Biochemist: This site on a DUF1922 domain-containing protein from a Nitrososphaeria archaeon mixes acidic, basic and greasy side chains along a helix, with strands and loops alongside. How does an antibody Fv satisfy all of that at once?

The target: MEVKALRREYKIVSCPNCGHLQITFAELSFTCYGCGKKNYVSSKYVLYRSENQEDARAMLLSLKMKKACKL

The starting VH and VL, each numbered sequentially: VH: QVQLVQSGAEVKKPGSSVKVSCKASGYTFTSYGMNWVRQAPGQGLEWMGWIYARLGLIYYNPKFKGRVTITADKSTSTAYMELSSLRSEDTAVYYCARSNSDDALHYWGQGTTVTVSS VL: DIVMTQSPDSLAVSLGERATINCRSSQSLRDDEEGDALEWYQQKPGQPPKLLIYKASTRASGVPDRFSGSGSGTDFTLTISSLQAEDVAVYYCFHTVEFPFTFGGGTKVEIK

Structural biologist: Every structure and binding outcome here is predicted, not measured. Initially, VH meets target Glu54, Asp55 and Ala58, acidic residues from both chains surround target Arg57, and VL Phe99 lies against target Leu61 and Met65. Each trial is compared with the parent, the best design so far.

Biochemist: What is the expected affinity change for VH Tyr59Phe?

Structural biologist: None to speak of. Either ring rests on target Met65, so the hydroxyl seems dispensable here. The parent keeps tyrosine.

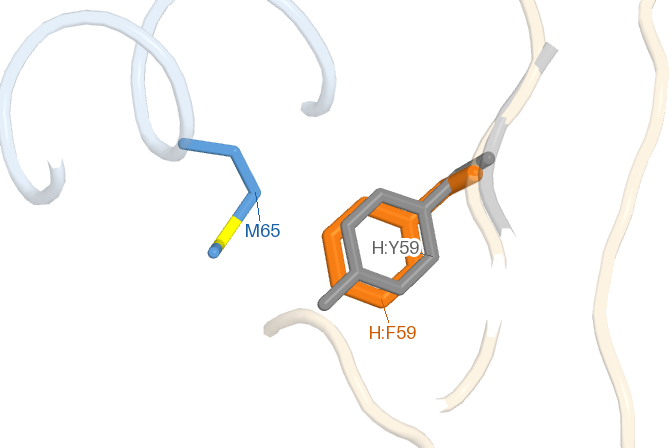
VH Tyr59Phe beside target Met65, with the old side chain gray, the new one orange and target residues blue. In every panel, a dashed line is a polar contact in that particular model; a bond that most other predictions lack is treated as absent in the text.

Biochemist: Is VL Asp31Val predicted to be the better binder?

Structural biologist: Yes, and it becomes the parent. The aspartate forms a salt bridge with target Arg57, whereas valine only grazes target His20, Gln22 and Tyr33. Nearby, VL Asp32 loses its hydrogen bond to target His20, and VL Glu33 shifts its packing from target Ile23 to Tyr33. Perhaps this run of consecutive acids benefits from less crowded charge.

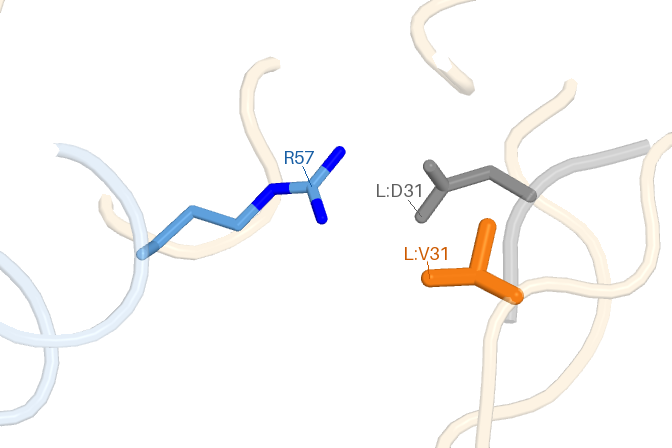
VL Asp31Val with target Arg57.

Biochemist: With VL Glu34Asp, would the model hold the target more firmly?

Structural biologist: No, about as firmly. In this parent the glutamate only brushes target Gln53, and the shorter aspartate makes no steady contact, so there seems little to lose. Glutamate stays.

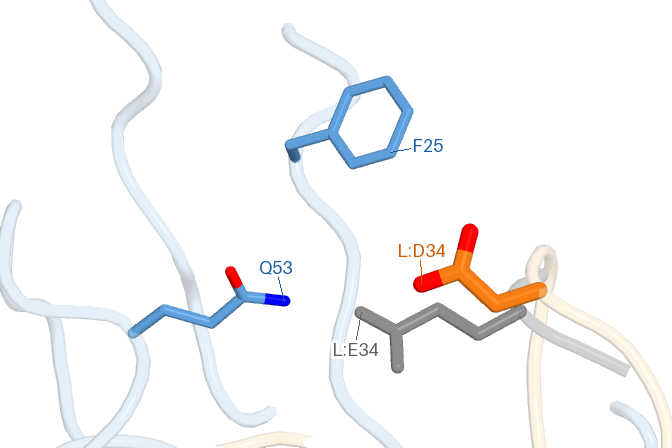
VL Glu34Asp with target Phe25 and Gln53.

Biochemist: Is VL Val31Ala a predicted gain or loss?

Structural biologist: Seemingly neither, so valine stays. Alanine grazes the same target residues, His20, Gln22 and Tyr33. That suggests the earlier gain comes from removing aspartate more than from valine's branched shape.

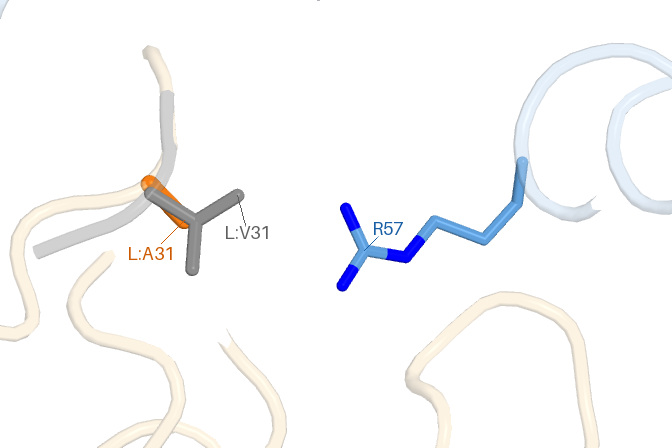
VL Val31Ala with target Arg57.

Biochemist: True or false: VL Phe99Tyr is predicted to outperform the parent.

Structural biologist: False, it underperforms and is dropped. Phenylalanine packs against target Leu61, and tyrosine against both Leu61 and Met65. VL Glu34 gains contacts with target Arg8 and Phe25, while VL Glu33 leaves target Tyr33. These contacts do not explain the loss, though a hydroxyl may be costly beside such greasy side chains.

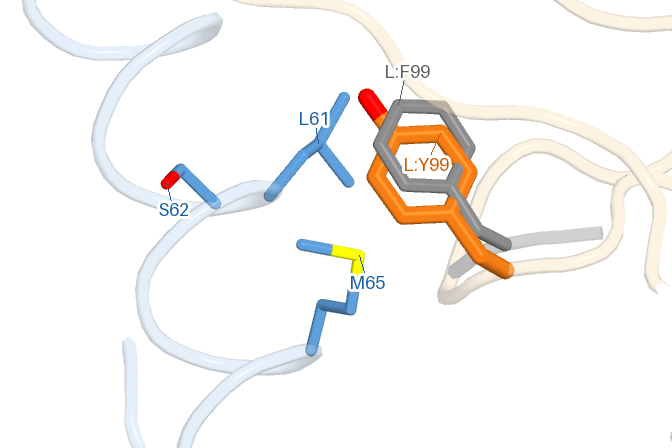
VL Phe99Tyr with target Leu61, Ser62 and Met65.

Biochemist: How should affinity change with VH Tyr52Trp and VH Tyr59Phe together?

Structural biologist: A large decrease is predicted, and the pair is discarded. In the parent, VH Tyr52 lies against target Glu54, Asp55 and Ala58, hydrogen bonding to Asp55's side chain and backbone, while VH Tyr59 meets target Met65. The variant cannot be placed reliably on the target. Since Tyr59Phe alone is tolerated in the earlier parent, I suspect the tryptophan, which is bulkier and lacks the hydroxyl.

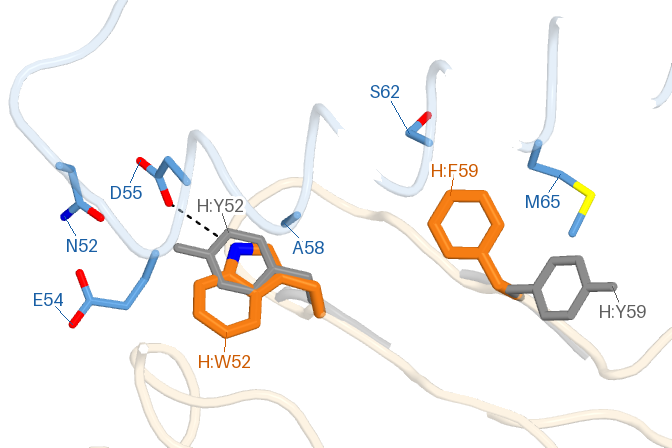
VH Tyr52Trp and Tyr59Phe with target Asn52, Glu54, Asp55, Ala58, Ser62 and Met65.

Biochemist: Does VH Ser31Arg make a better predicted binder?

Structural biologist: No, a comparable one, and serine stays. Serine skims target Glu54, and arginine skims it and Asn52 without forming a salt bridge. VH Arg54 adds packing against target Asp55, to no evident benefit.

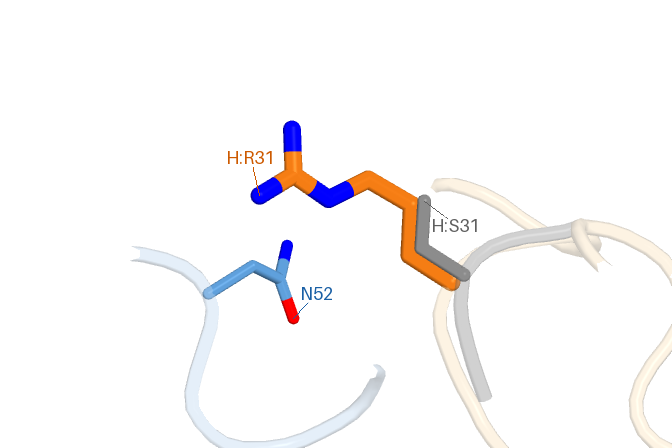
VH Ser31Arg with target Asn52.

Biochemist: Would VH Asp102Tyr tighten the predicted grip?

Structural biologist: Yes, and it is carried forward. Aspartate has no steady partner, while tyrosine lightly touches target Gln53 and Arg57. Packing is lost between VH Ser101 and target Gln53, and between VL Glu33 and target Tyr33, so contacts alone hardly explain the gain. A large neutral ring may suit this spot better than an unpaired charge.

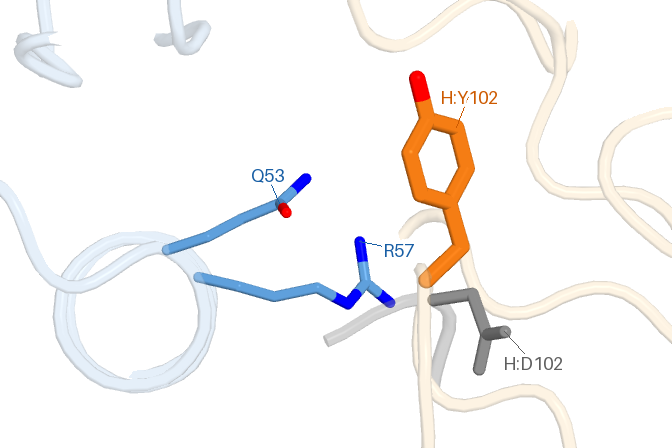
VH Asp102Tyr with target Gln53 and Arg57.

Biochemist: Do VL Arg30Lys and VL Val97Phe amount to a computed gain or loss?

Structural biologist: A wash, and the parent stands. Arginine leans on target Tyr33, whereas lysine just reaches target His20; VL Glu33 picks up contacts with that tyrosine instead. VL position 97 keeps its backbone hydrogen bond to target Lys64, which either side chain allows.

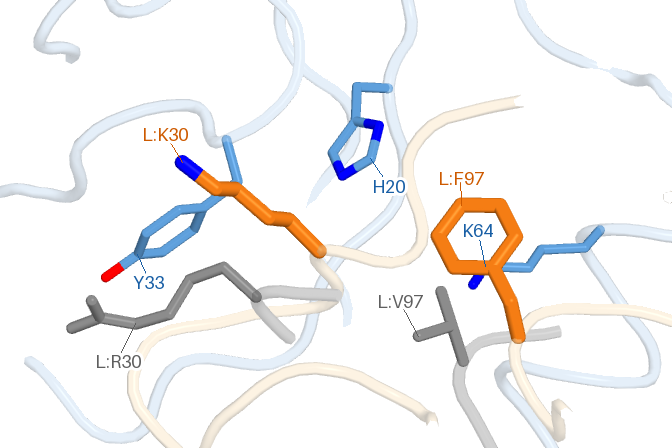
VL Val97Phe and Arg30Lys with target His20, Tyr33 and Lys64.

Biochemist: True or false: VL Gly35Glu should beat the parent.

Structural biologist: False, they are predicted to tie, so glycine stays. Glycine makes no steady contact, while glutamate forms a salt bridge with target Arg57, and VL Glu33 gains packing on target Tyr33. With acids already nearby, another may cost as much in repulsion and lost hydration as it earns.

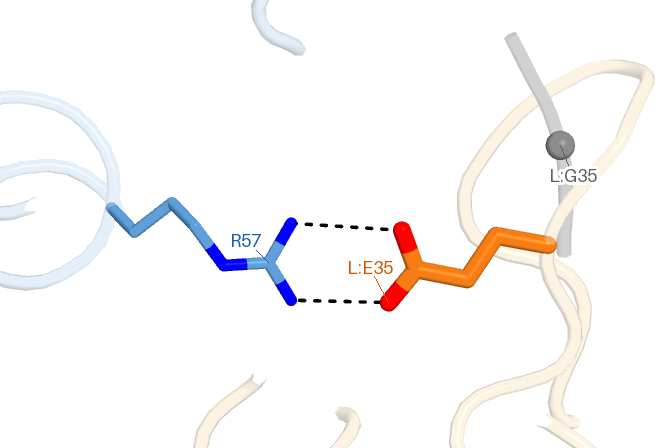
VL Gly35Glu with target Arg57.

Biochemist: What affinity change is expected from VH Ser101Arg with VL Arg30Lys?

Structural biologist: An increase, and both enter the parent. Serine scarcely reaches target Glu54, but arginine packs against it, plausibly helped by their opposite charges. VL Lys30 rests on target Tyr33, as its predecessor does. VH Tyr102 now settles against target Gln53, VL Val31 forms a backbone-to-backbone hydrogen bond with target Ile23, and VL Asp32 packs on that same residue. Neither replacement is tried alone, so the credit belongs to the pair.

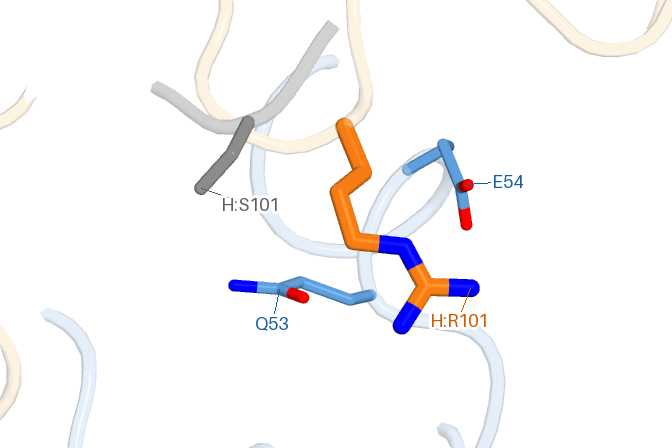
VH Ser101Arg with target Gln53 and Glu54.

Biochemist: Is VH Tyr32Asn with VH Trp50Phe predicted to bind better?

Structural biologist: No, comparably, and neither is kept. VH position 32 goes from packing against target Glu54 to grazing it, and VH position 50 loses its contact with target Ala58. VH Arg101 gains packing on target Gln53, which might compensate, or the two original rings may contribute little.

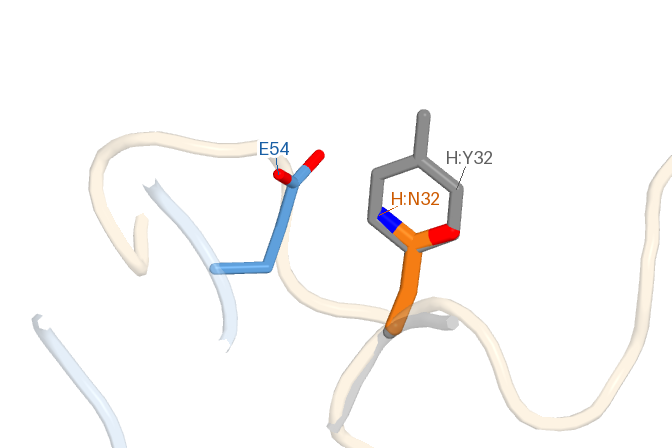
VH Tyr32Asn with target Glu54.

Biochemist: Would VH Tyr102His hold on more firmly in the model?

Structural biologist: No, far less firmly, so tyrosine stays. Tyrosine lies against target Gln53, while histidine finds no steady contact. VL Val31 and Asp32 also let go of target Ile23, and VL Asp32 loses its salt bridge to target Arg57, despite new backbone hydrogen bonds elsewhere. Both histidine and aspartate fare worse here, suggesting that tyrosine's larger ring helps seat the interface.

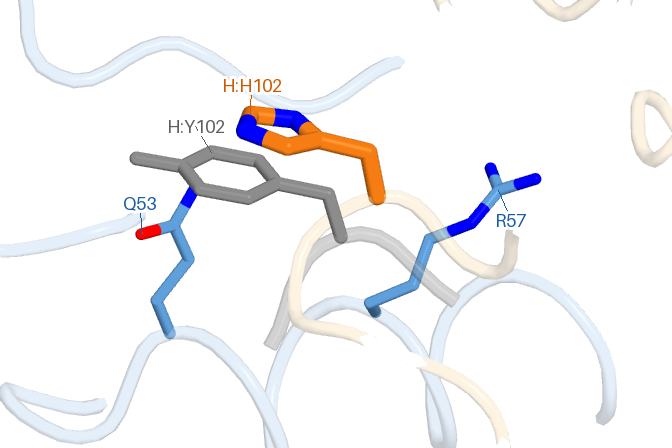
VH Tyr102His with target Gln53 and Arg57.

Biochemist: Gain or loss for VL Glu34Asp together with VL Gly35Glu?

Structural biologist: A large predicted loss, and both are dropped. In this parent, VL Glu34 forms a salt bridge with target Arg8, packs against Phe25 and hydrogen bonds to Gln53. Aspartate keeps none of this, although VL Glu35 pairs with target Arg57. VH gains some helix contacts, but VH Tyr102 leaves target Gln53 and VL loses its hold on target Ile23. Each replacement is neutral in an earlier parent, so either the combination is at fault or Glu34's reach now matters.

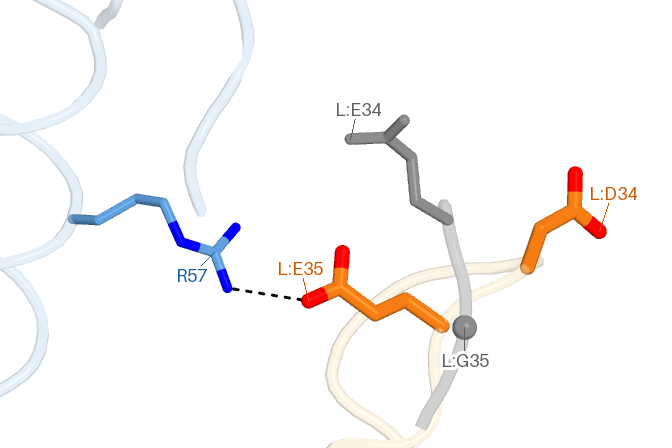
VL Glu34Asp and Gly35Glu near target Arg57, with the old binder laid onto the new pose.

Biochemist: True or false: VH Asp103Glu outperforms the parent in the prediction.

Structural biologist: False, they tie, and aspartate stays. It packs and forms a salt bridge with target Arg57, whereas the longer glutamate rests on target Leu61. New packing by VL Val31 on target Arg57 and VH Arg101 on target Gln53 may offset the lost bridge.

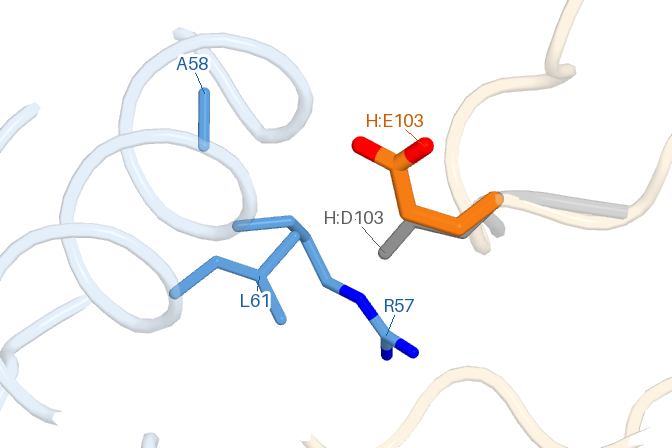
VH Asp103Glu with target Arg57, Ala58 and Leu61.

Biochemist: And the expected affinity change for VH Ala53Tyr with VL Asp32Ser?

Structural biologist: Essentially none, so the parent stands. Neither residue at VH position 53 steadily touches the target. Serine gives up aspartate's salt bridge to target Arg57 but keeps the packing on Ile23 and the backbone hydrogen bond to Tyr33. Elsewhere, new backbone hydrogen bonds accompany the loss of VL Glu34's bond to target Gln53. The charge at VL position 32 appears expendable in this combination.

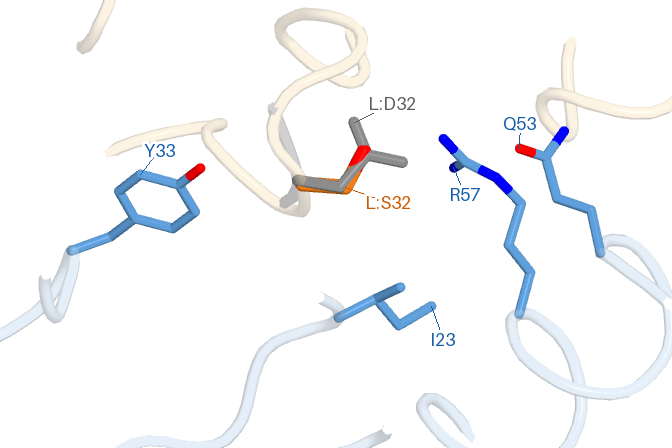
VL Asp32Ser with target Ile23, Tyr33, Gln53 and Arg57.

Biochemist: Which design is best overall?

Structural biologist: The one carrying VH Ser101Arg and Asp102Tyr with VL Arg30Lys and Asp31Val. Its interface is confidently modelled, and its predicted binding is far better than at the start.

Its sequences: VH: QVQLVQSGAEVKKPGSSVKVSCKASGYTFTSYGMNWVRQAPGQGLEWMGWIYARLGLIYYNPKFKGRVTITADKSTSTAYMELSSLRSEDTAVYYCARSNRYDALHYWGQGTTVTVSS VL: DIVMTQSPDSLAVSLGERATINCRSSQSLKVDEEGDALEWYQQKPGQPPKLLIYKASTRASGVPDRFSGSGSGTDFTLTISSLQAEDVAVYYCFHTVEFPFTFGGGTKVEIK

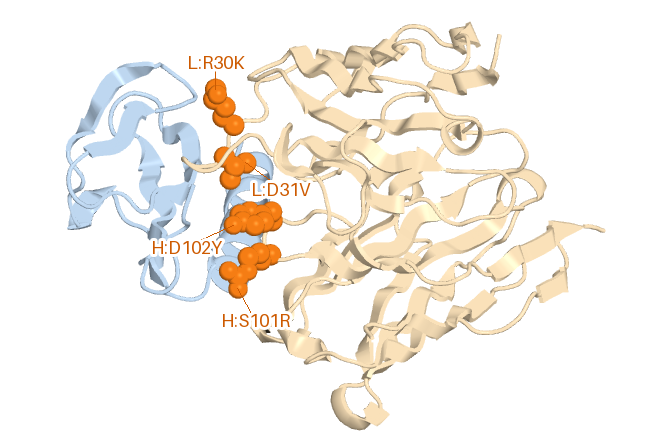
The final complex, with the target pale blue, the binder pale orange and side chains that differ from the start as orange spheres.

Biochemist: So what does this target want from a binder?

Structural biologist: Along the helix, the predictions favor tyrosine at VH 52 to hydrogen bond with target Asp55, tyrosine at VH 102 against target Gln53, and phenylalanine at VL 99 over target Leu61 and Met65. Arginine at VH 101, against target Glu54, is favored together with lysine at VL 30. Beside the target's Ile23 strand, they favor a small neutral residue at VL 31, and probably glutamate at VL 34 to reach target Arg8 and Phe25.

Target Arg57 keeps acidic partners in VH Asp103 and VL Asp32, but either bridge appears dispensable, and adding one brings no predicted gain. The predictions argue against aspartate at VL 31, aspartate or histidine at VH 102, tyrosine at VL 99, VL Glu34Asp combined with Gly35Glu, and probably tryptophan at VH 52.